Side-chain requirements for a minibinder against a Catenulispora YbhB/YbcL protein

A surface built largely from loops and rich in glycine gives a binder few side chains to grip. The site considered here, on the YbhB/YbcL family Raf kinase inhibitor-like protein from Catenulispora, posed this problem, mixing exposed backbone with scattered hydrophobic and charged groups. All structures and binding effects described below came from computation rather than experiment.

The target sequence was: MTVTSESFQAGDRLAPEHGGAGFGVEGGRDLSPQLSWGPLPEGTKSVAVTMFDPDAPTPSGFWHWGLADLPGDTTELPAGAGSGDGELPGNAFHVRNEIGGQQYVGFGPPPGTGRHRYIFAVHALDVESMRDLGATPDSTLAVLHFLMRGHTLARGTIEGWQSADE

The starting design, a helical minibinder of 87 residues, was: SEEEKKLEKARAMFRAMTKASYEMLDKAEVMAGGNQENKKTVNEIRAEVKKAEGMIGTGTPNELFNKGYEIYMQIQKIKRKIKKDNQ

A model of the two together, with the target as the first chain:
Amino acid sequence: MTVTSESFQAGDRLAPEHGGAGFGVEGGRDLSPQLSWGPLPEGTKSVAVTMFDPDAPTPSGFWHWGLADLPGDTTELPAGAGSGDGELPGNAFHVRNEIGGQQYVGFGPPPGTGRHRYIFAVHALDVESMRDLGATPDSTLAVLHFLMRGHTLARGTIEGWQSADE
Amino acid sequence: SEEEKKLEKARAMFRAMTKASYEMLDKAEVMAGGNQENKKTVNEIRAEVKKAEGMIGTGTPNELFNKGYEIYMQIQKIKRKIKKDNQ
């Protein structure tokens, strides 16, 4: 399954607008990038979208975004779809990111930590709702992935990077 | 000096963090509506931001970033509680 974006190409430095205003990123607007994906496997009943920084200075990275229960025929999200204030398709919901918010939170690499990868993943799932597996808006991304185990028909990624040091 | 330039950057970053915090708190106060407990918590965090601004002249770069991050986490926690209470 292929993932593309109108906001950036794979391997690009992410534009400042996708950065965390609350992390003091200049020009940061917490704007989730546009994403497109496909083809979805036959039997896809829902889609989840996540964003992960494996290079954060923690033992377990930093989760920026978790959006579950997109309708099973969903093939794109517009820029800004990760807003906690926006309307979501169907019964889709955000889970907790690493700062405890139920929305996209933009990048915020600390000075002196070099380049961070930001991995956007799209998960095609064989369940209509992650709620049937025990997920809630209060779930962490680790728990979301644990519950998702064995239900992923396909997964695709697109990756950008950012640094406070360049 | 390089230390003075690093501190100047950290102060600019901290001002951006506190500005964003006030904007998020104003929005959270609207979302709290008539819930007095939640509005009280939002105002307590706003007072914490105001107190933290006093650190500009004395804080190290790490202290400024960590304080801003700490406040941001508190804001996310109250926003999530407000959202839950509104359901």

Each mutant of the binder was compared with the reference, meaning the best design up to that point, initially the starting design.

The first mutant combined M13H, Y69W and Q76M. In the binder's first helix, M13 lay against target G24. In its third, Y69 contacted target F23, F62 and I99, while Q76 covered target I99, G100 and G101 and hydrogen-bonded to Q103. Against the reference, predicted binding was far weaker. No reliable complex emerged, and the loss could not be assigned to any one mutation.

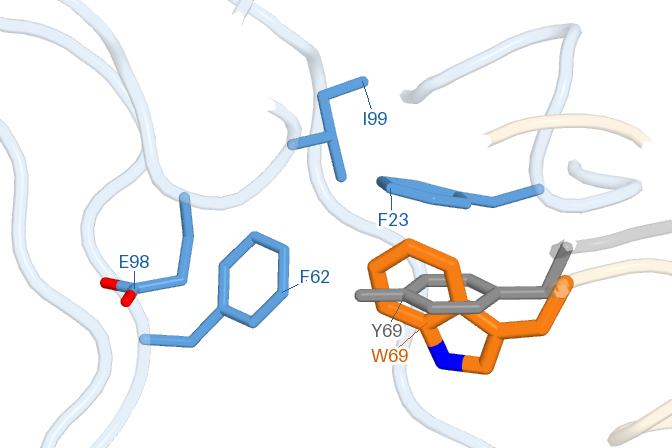
Y69W near target F23, F62 and I99, with the old side chain in gray, the new one in orange and target residues in blue. In every panel, a dashed line is a polar contact in that particular model; the description keeps to bonds found in a majority of the models.

M17L replaced a first-helix methionine that rested on target F23. Introduced into the reference, it produced a large loss in predicted binding. The binder could not be placed with confidence, perhaps because branched leucine could not follow the path of a flexible methionine toward the ring.

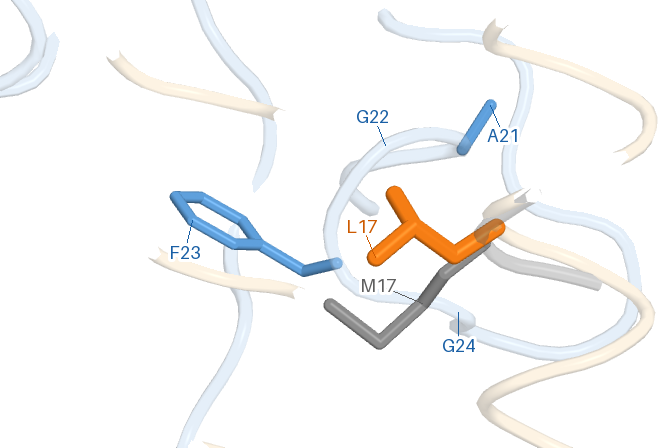
M17L, laid onto the reference pose, beside target G22, F23 and G24.

M24L altered a first-helix residue that only grazed target G22. Incorporating it was predicted to reduce affinity. The leucine kept no consistent contact with the target, although so marginal a contact offered little explanation for the loss.

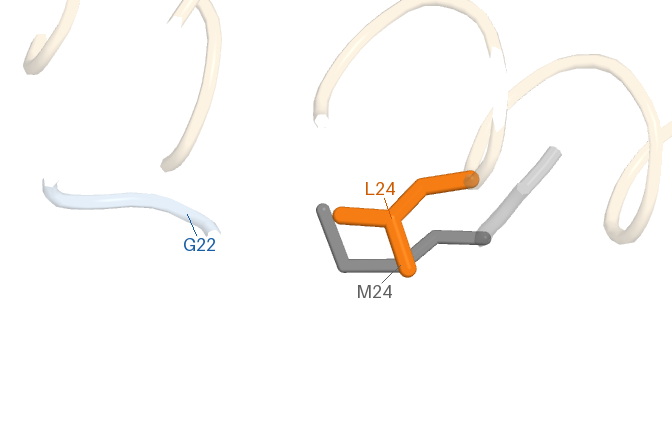
M24L beside target G22.

M17L was next combined with F65Y and Q76S. Binder M17 lay on target F23, which F65 brushed from the third helix, and Q76 contacted the target loop from I99 to Q103. The result was much poorer predicted binding, with no dependable pose. Since M17L alone had done likewise, the effects of its companions remained unknown.

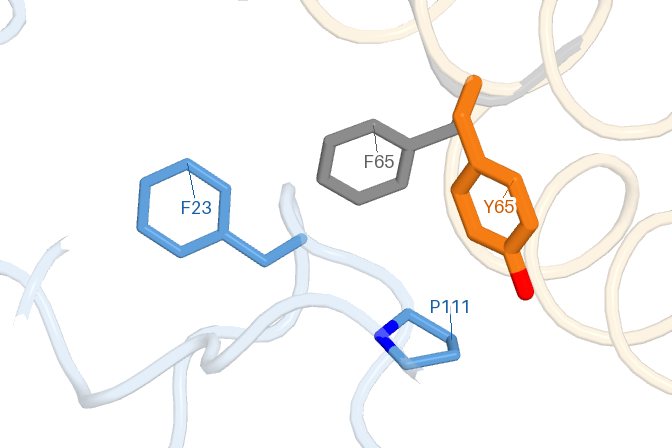
F65Y, laid onto the reference pose, near target F23 and P111.

M17V put valine in place of the methionine on target F23. Relative to the reference, modelled binding was far weaker, and the complex was again uncertain. Both branched replacements had fared badly, suggesting that this position needed methionine's reach and flexibility as well as its hydrophobicity.

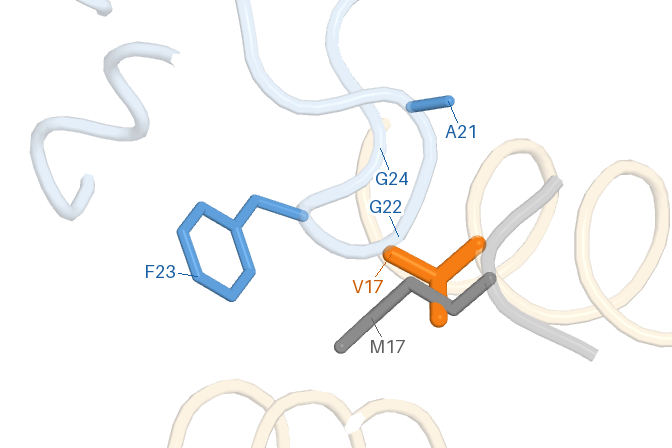
M17V beside target G22, F23 and G24.

M24W placed an indole where methionine had skimmed target G22. In the reference background, it caused a large computed loss in binding and left no credible pose. With leucine also unfavorable, a slender side chain may have fitted best here, possibly for reasons within the binder itself.

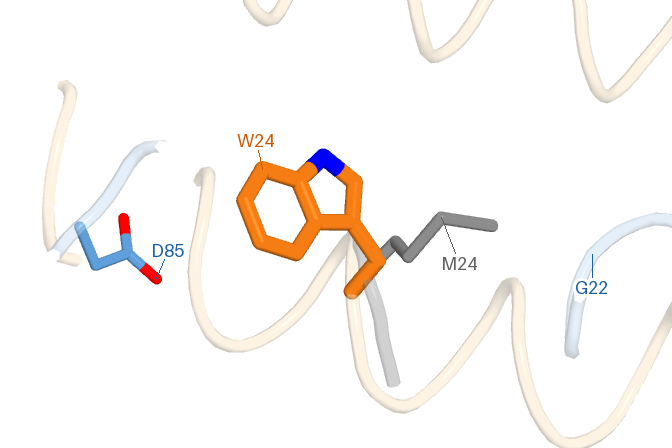
M24W, laid onto the reference pose, near target G22 and D85.

K83S shortened a third-helix lysine that lightly touched target G84 and Q102. This mutation was predicted to reduce affinity sharply. No bound arrangement could be trusted, and the lysine's faint contacts did not account for the size of the effect.

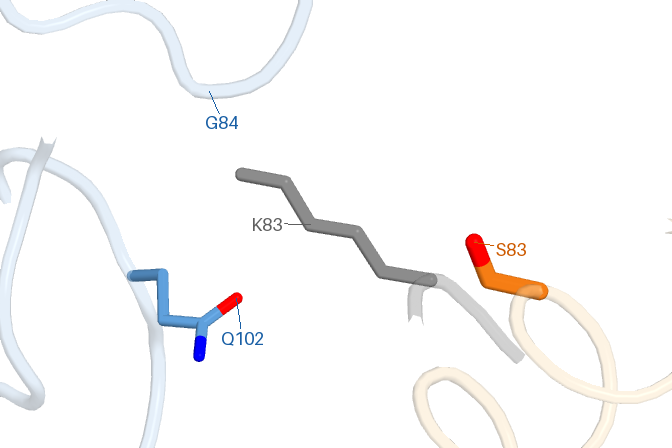
K83S near target G84 and Q102.

Y72F removed the hydroxyl from a third-helix tyrosine lying against target G22, F23, I99 and V105. The outcome was poorer predicted binding. Phenylalanine kept the same partners, but binder Y69 lost its contact with target F62, which suggested a shift in the neighboring packing.

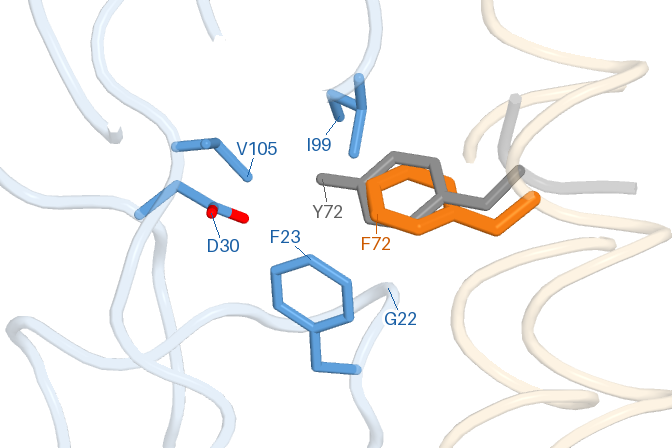
Y72F among target G22, F23, I99 and V105.

Another mutant carried Y69V, Q76Y and R80E. Binder Y69 had contacted target F23, F62 and I99, and Q76 the loop beginning at I99. Binder R80 had touched target Q102 and the like-charged R96 while hydrogen-bonding to the G100 backbone. Compared with the reference, predicted binding was about equivalent, and the mutations were not retained. V69 kept only target F23, Y76 lay along the loop and preserved the bond to target Q103, and E80 made only glancing contact. Relief of charge repulsion may have offset the lost packing.

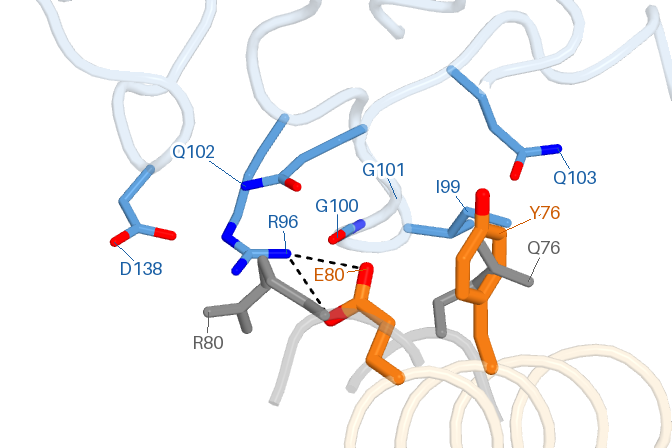
Q76Y and R80E beside target R96 and the loop from I99 to Q103.

P61S, Y72L and Q76M were then made together. Binder P61 had no persistent target contact, Y72 met target G22, F23, I99 and V105, and Q76 hydrogen-bonded to target Q103. Introduced into the reference, they produced essentially no net change in predicted binding and were not kept. S61 stayed clear of the target, L72 lost target V105, and binder Y69 lost target F62. M76 still covered the loop, while binder K79 took over the bond to Q103, a possible compensation.

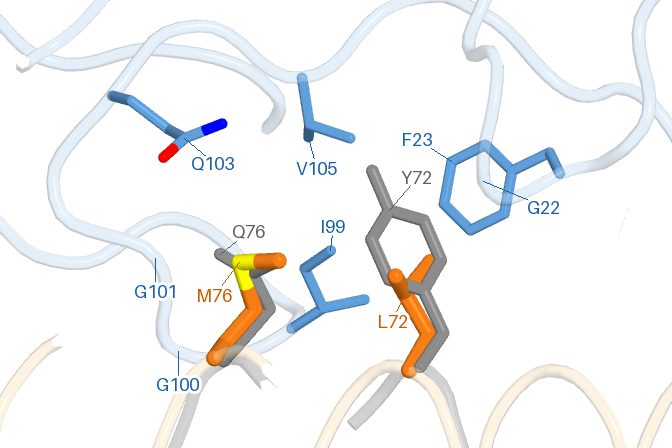
Y72L and Q76M near target F23, I99, Q103 and V105.

Y69W alone enlarged the ring that met target F23, F62 and I99. Incorporating it was predicted to lower affinity greatly. Tryptophan retained those partners, but binder A20 lost contact with target A21, and binder Q76 lost its bond to target Q103. The larger ring probably displaced the binder, and may also have contributed to the first mutant's result.

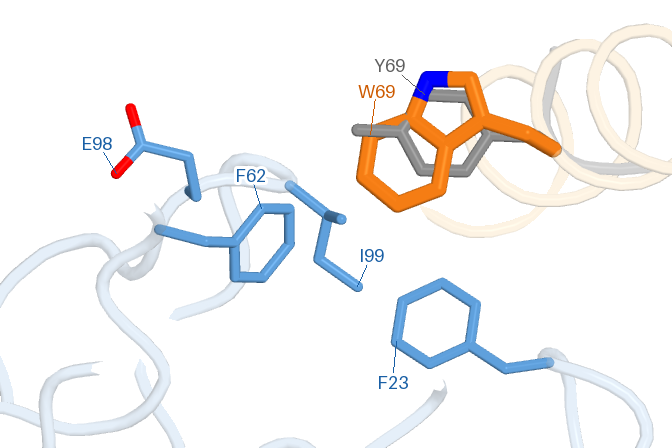
Y69W among target F23, F62 and I99.

A20D put a carboxylate where a first-helix alanine sat against target A21. The consequence was far poorer modelled binding, without a reliable pose. A close contact suited to a methyl group plausibly left no room for a larger, charged group that needed water around it.

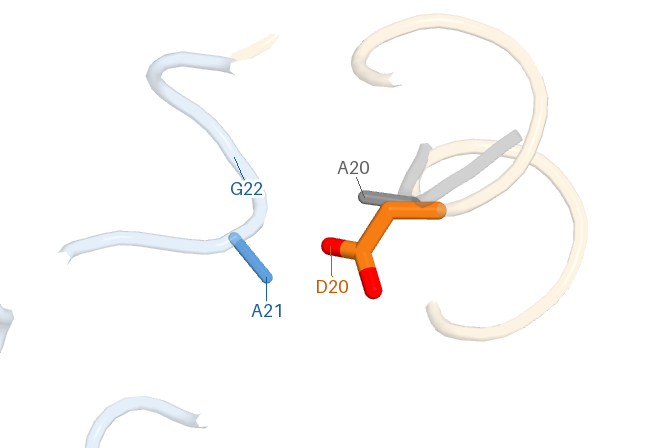
A20D, laid onto the reference pose, beside target A21 and G22.

A16R lengthened a first-helix residue that rested on target G24. Against the reference, predicted binding was far stronger, and this mutant became the new reference. Arginine kept the G24 contact, hydrogen-bonded to its backbone and reached target E26. Glycine leaves its backbone accessible, which probably suited a long hydrogen-bond donor, particularly beside an acidic residue.

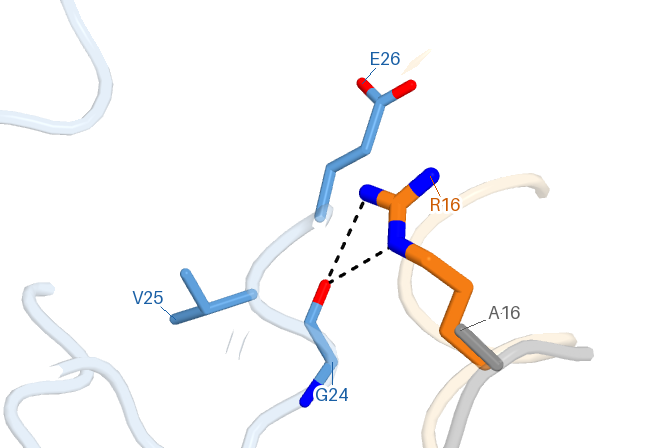
A16R beside target G24, V25 and E26.

K9Q, R16K and Y72F were tested on this background. Binder K9 and R16 hydrogen-bonded to the backbones of target A164 and G24 respectively, and Y72 lay on the patch around target F23 and I99. Together they produced a large loss in predicted binding. Q9 and F72 preserved their contacts, whereas K16 formed a salt bridge with target E26 but lost the backbone bond. Charge alone may not have replaced arginine's geometry, although Y72F had been unfavorable by itself and could have shared responsibility.

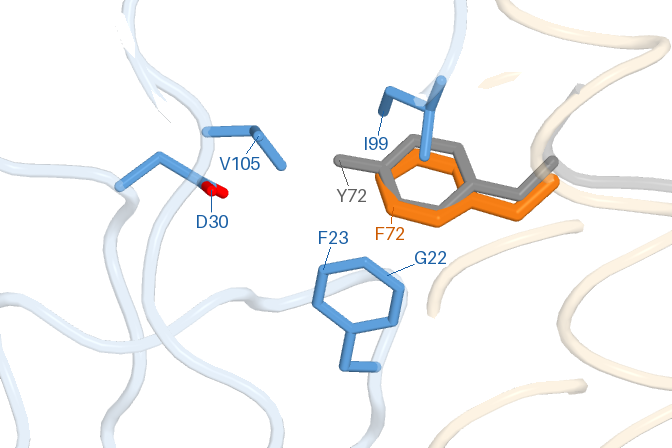
Y72F near target G22, F23, I99 and V105.

Q76M alone replaced the glutamine that covered target I99, G100 and G101 and bonded to Q103. It was predicted to leave affinity about the same, so the reference stood. Methionine kept the packing without the hydrogen bond, suggesting that covering the loop mattered more than the bond did.

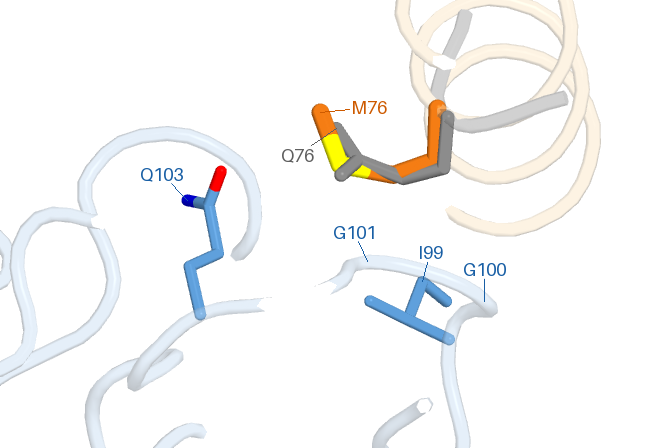
Q76M beside target I99, G100, G101 and Q103.

M13R was combined with Y72L and Q76M. In the reference, M13 now touched target P111, Y72 lay on the hydrophobic patch, and Q76 followed the adjoining loop. The result was improved predicted binding, and all three mutations were retained. R13 hydrogen-bonded to the backbones of target F23 and P109 and lay against G24. L72 gave up target V105, M76 kept the loop contacts, and binder K79 again took over the bond to target Q103. R13 was a plausible source of the gain, since its companions had appeared in neutral mutants, but it was never tested alone.

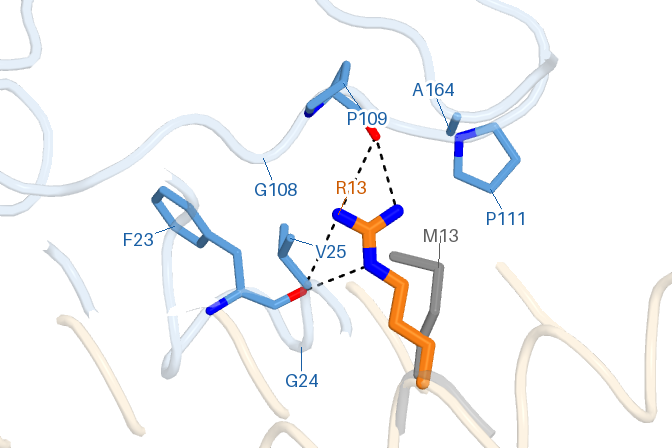
M13R near target F23, G24, P109 and P111.

The best design overall therefore carried M13R, A16R, Y72L and M76 in place of Q76. Its interface was modelled with confidence, and its predicted binding was far stronger than that of the start.

Its sequence was: SEEEKKLEKARARFRRMTKASYEMLDKAEVMAGGNQENKKTVNEIRAEVKKAEGMIGTGTPNELFNKGYEILMQIMKIKRKIKKDNQ

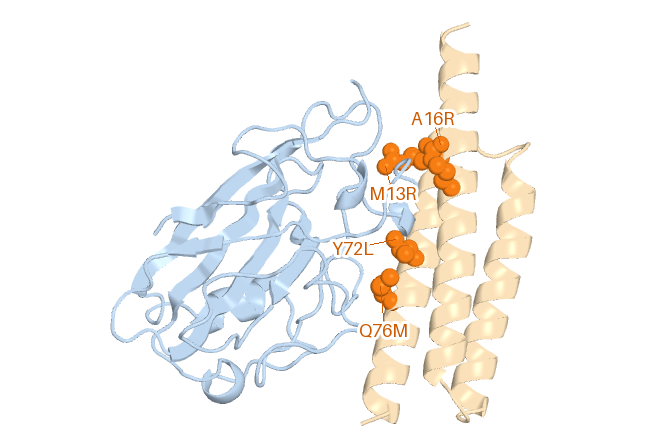
The final complex, with the target in pale blue, the binder in pale orange and the side chains that differ from the start as orange spheres.

Taken together, the predictions favored a binder that covered target F23 and I99 with well-fitted hydrophobic groups and donated hydrogen bonds to nearby backbone. On the binder's first helix, this meant arginine at 16 and probably 13, methionine at 17 and 24, and a small alanine at 20. On the third, Y69, L72, M73 and M76 supplied the packing, with tyrosine also serving at 72 and glutamine at 76, while K79, R80 and K83 made polar contacts with the target's loops. The predictions disfavored branching at binder position 17, aspartate at 20, leucine or tryptophan at 24, tryptophan at 69, phenylalanine at 72 and serine at 83.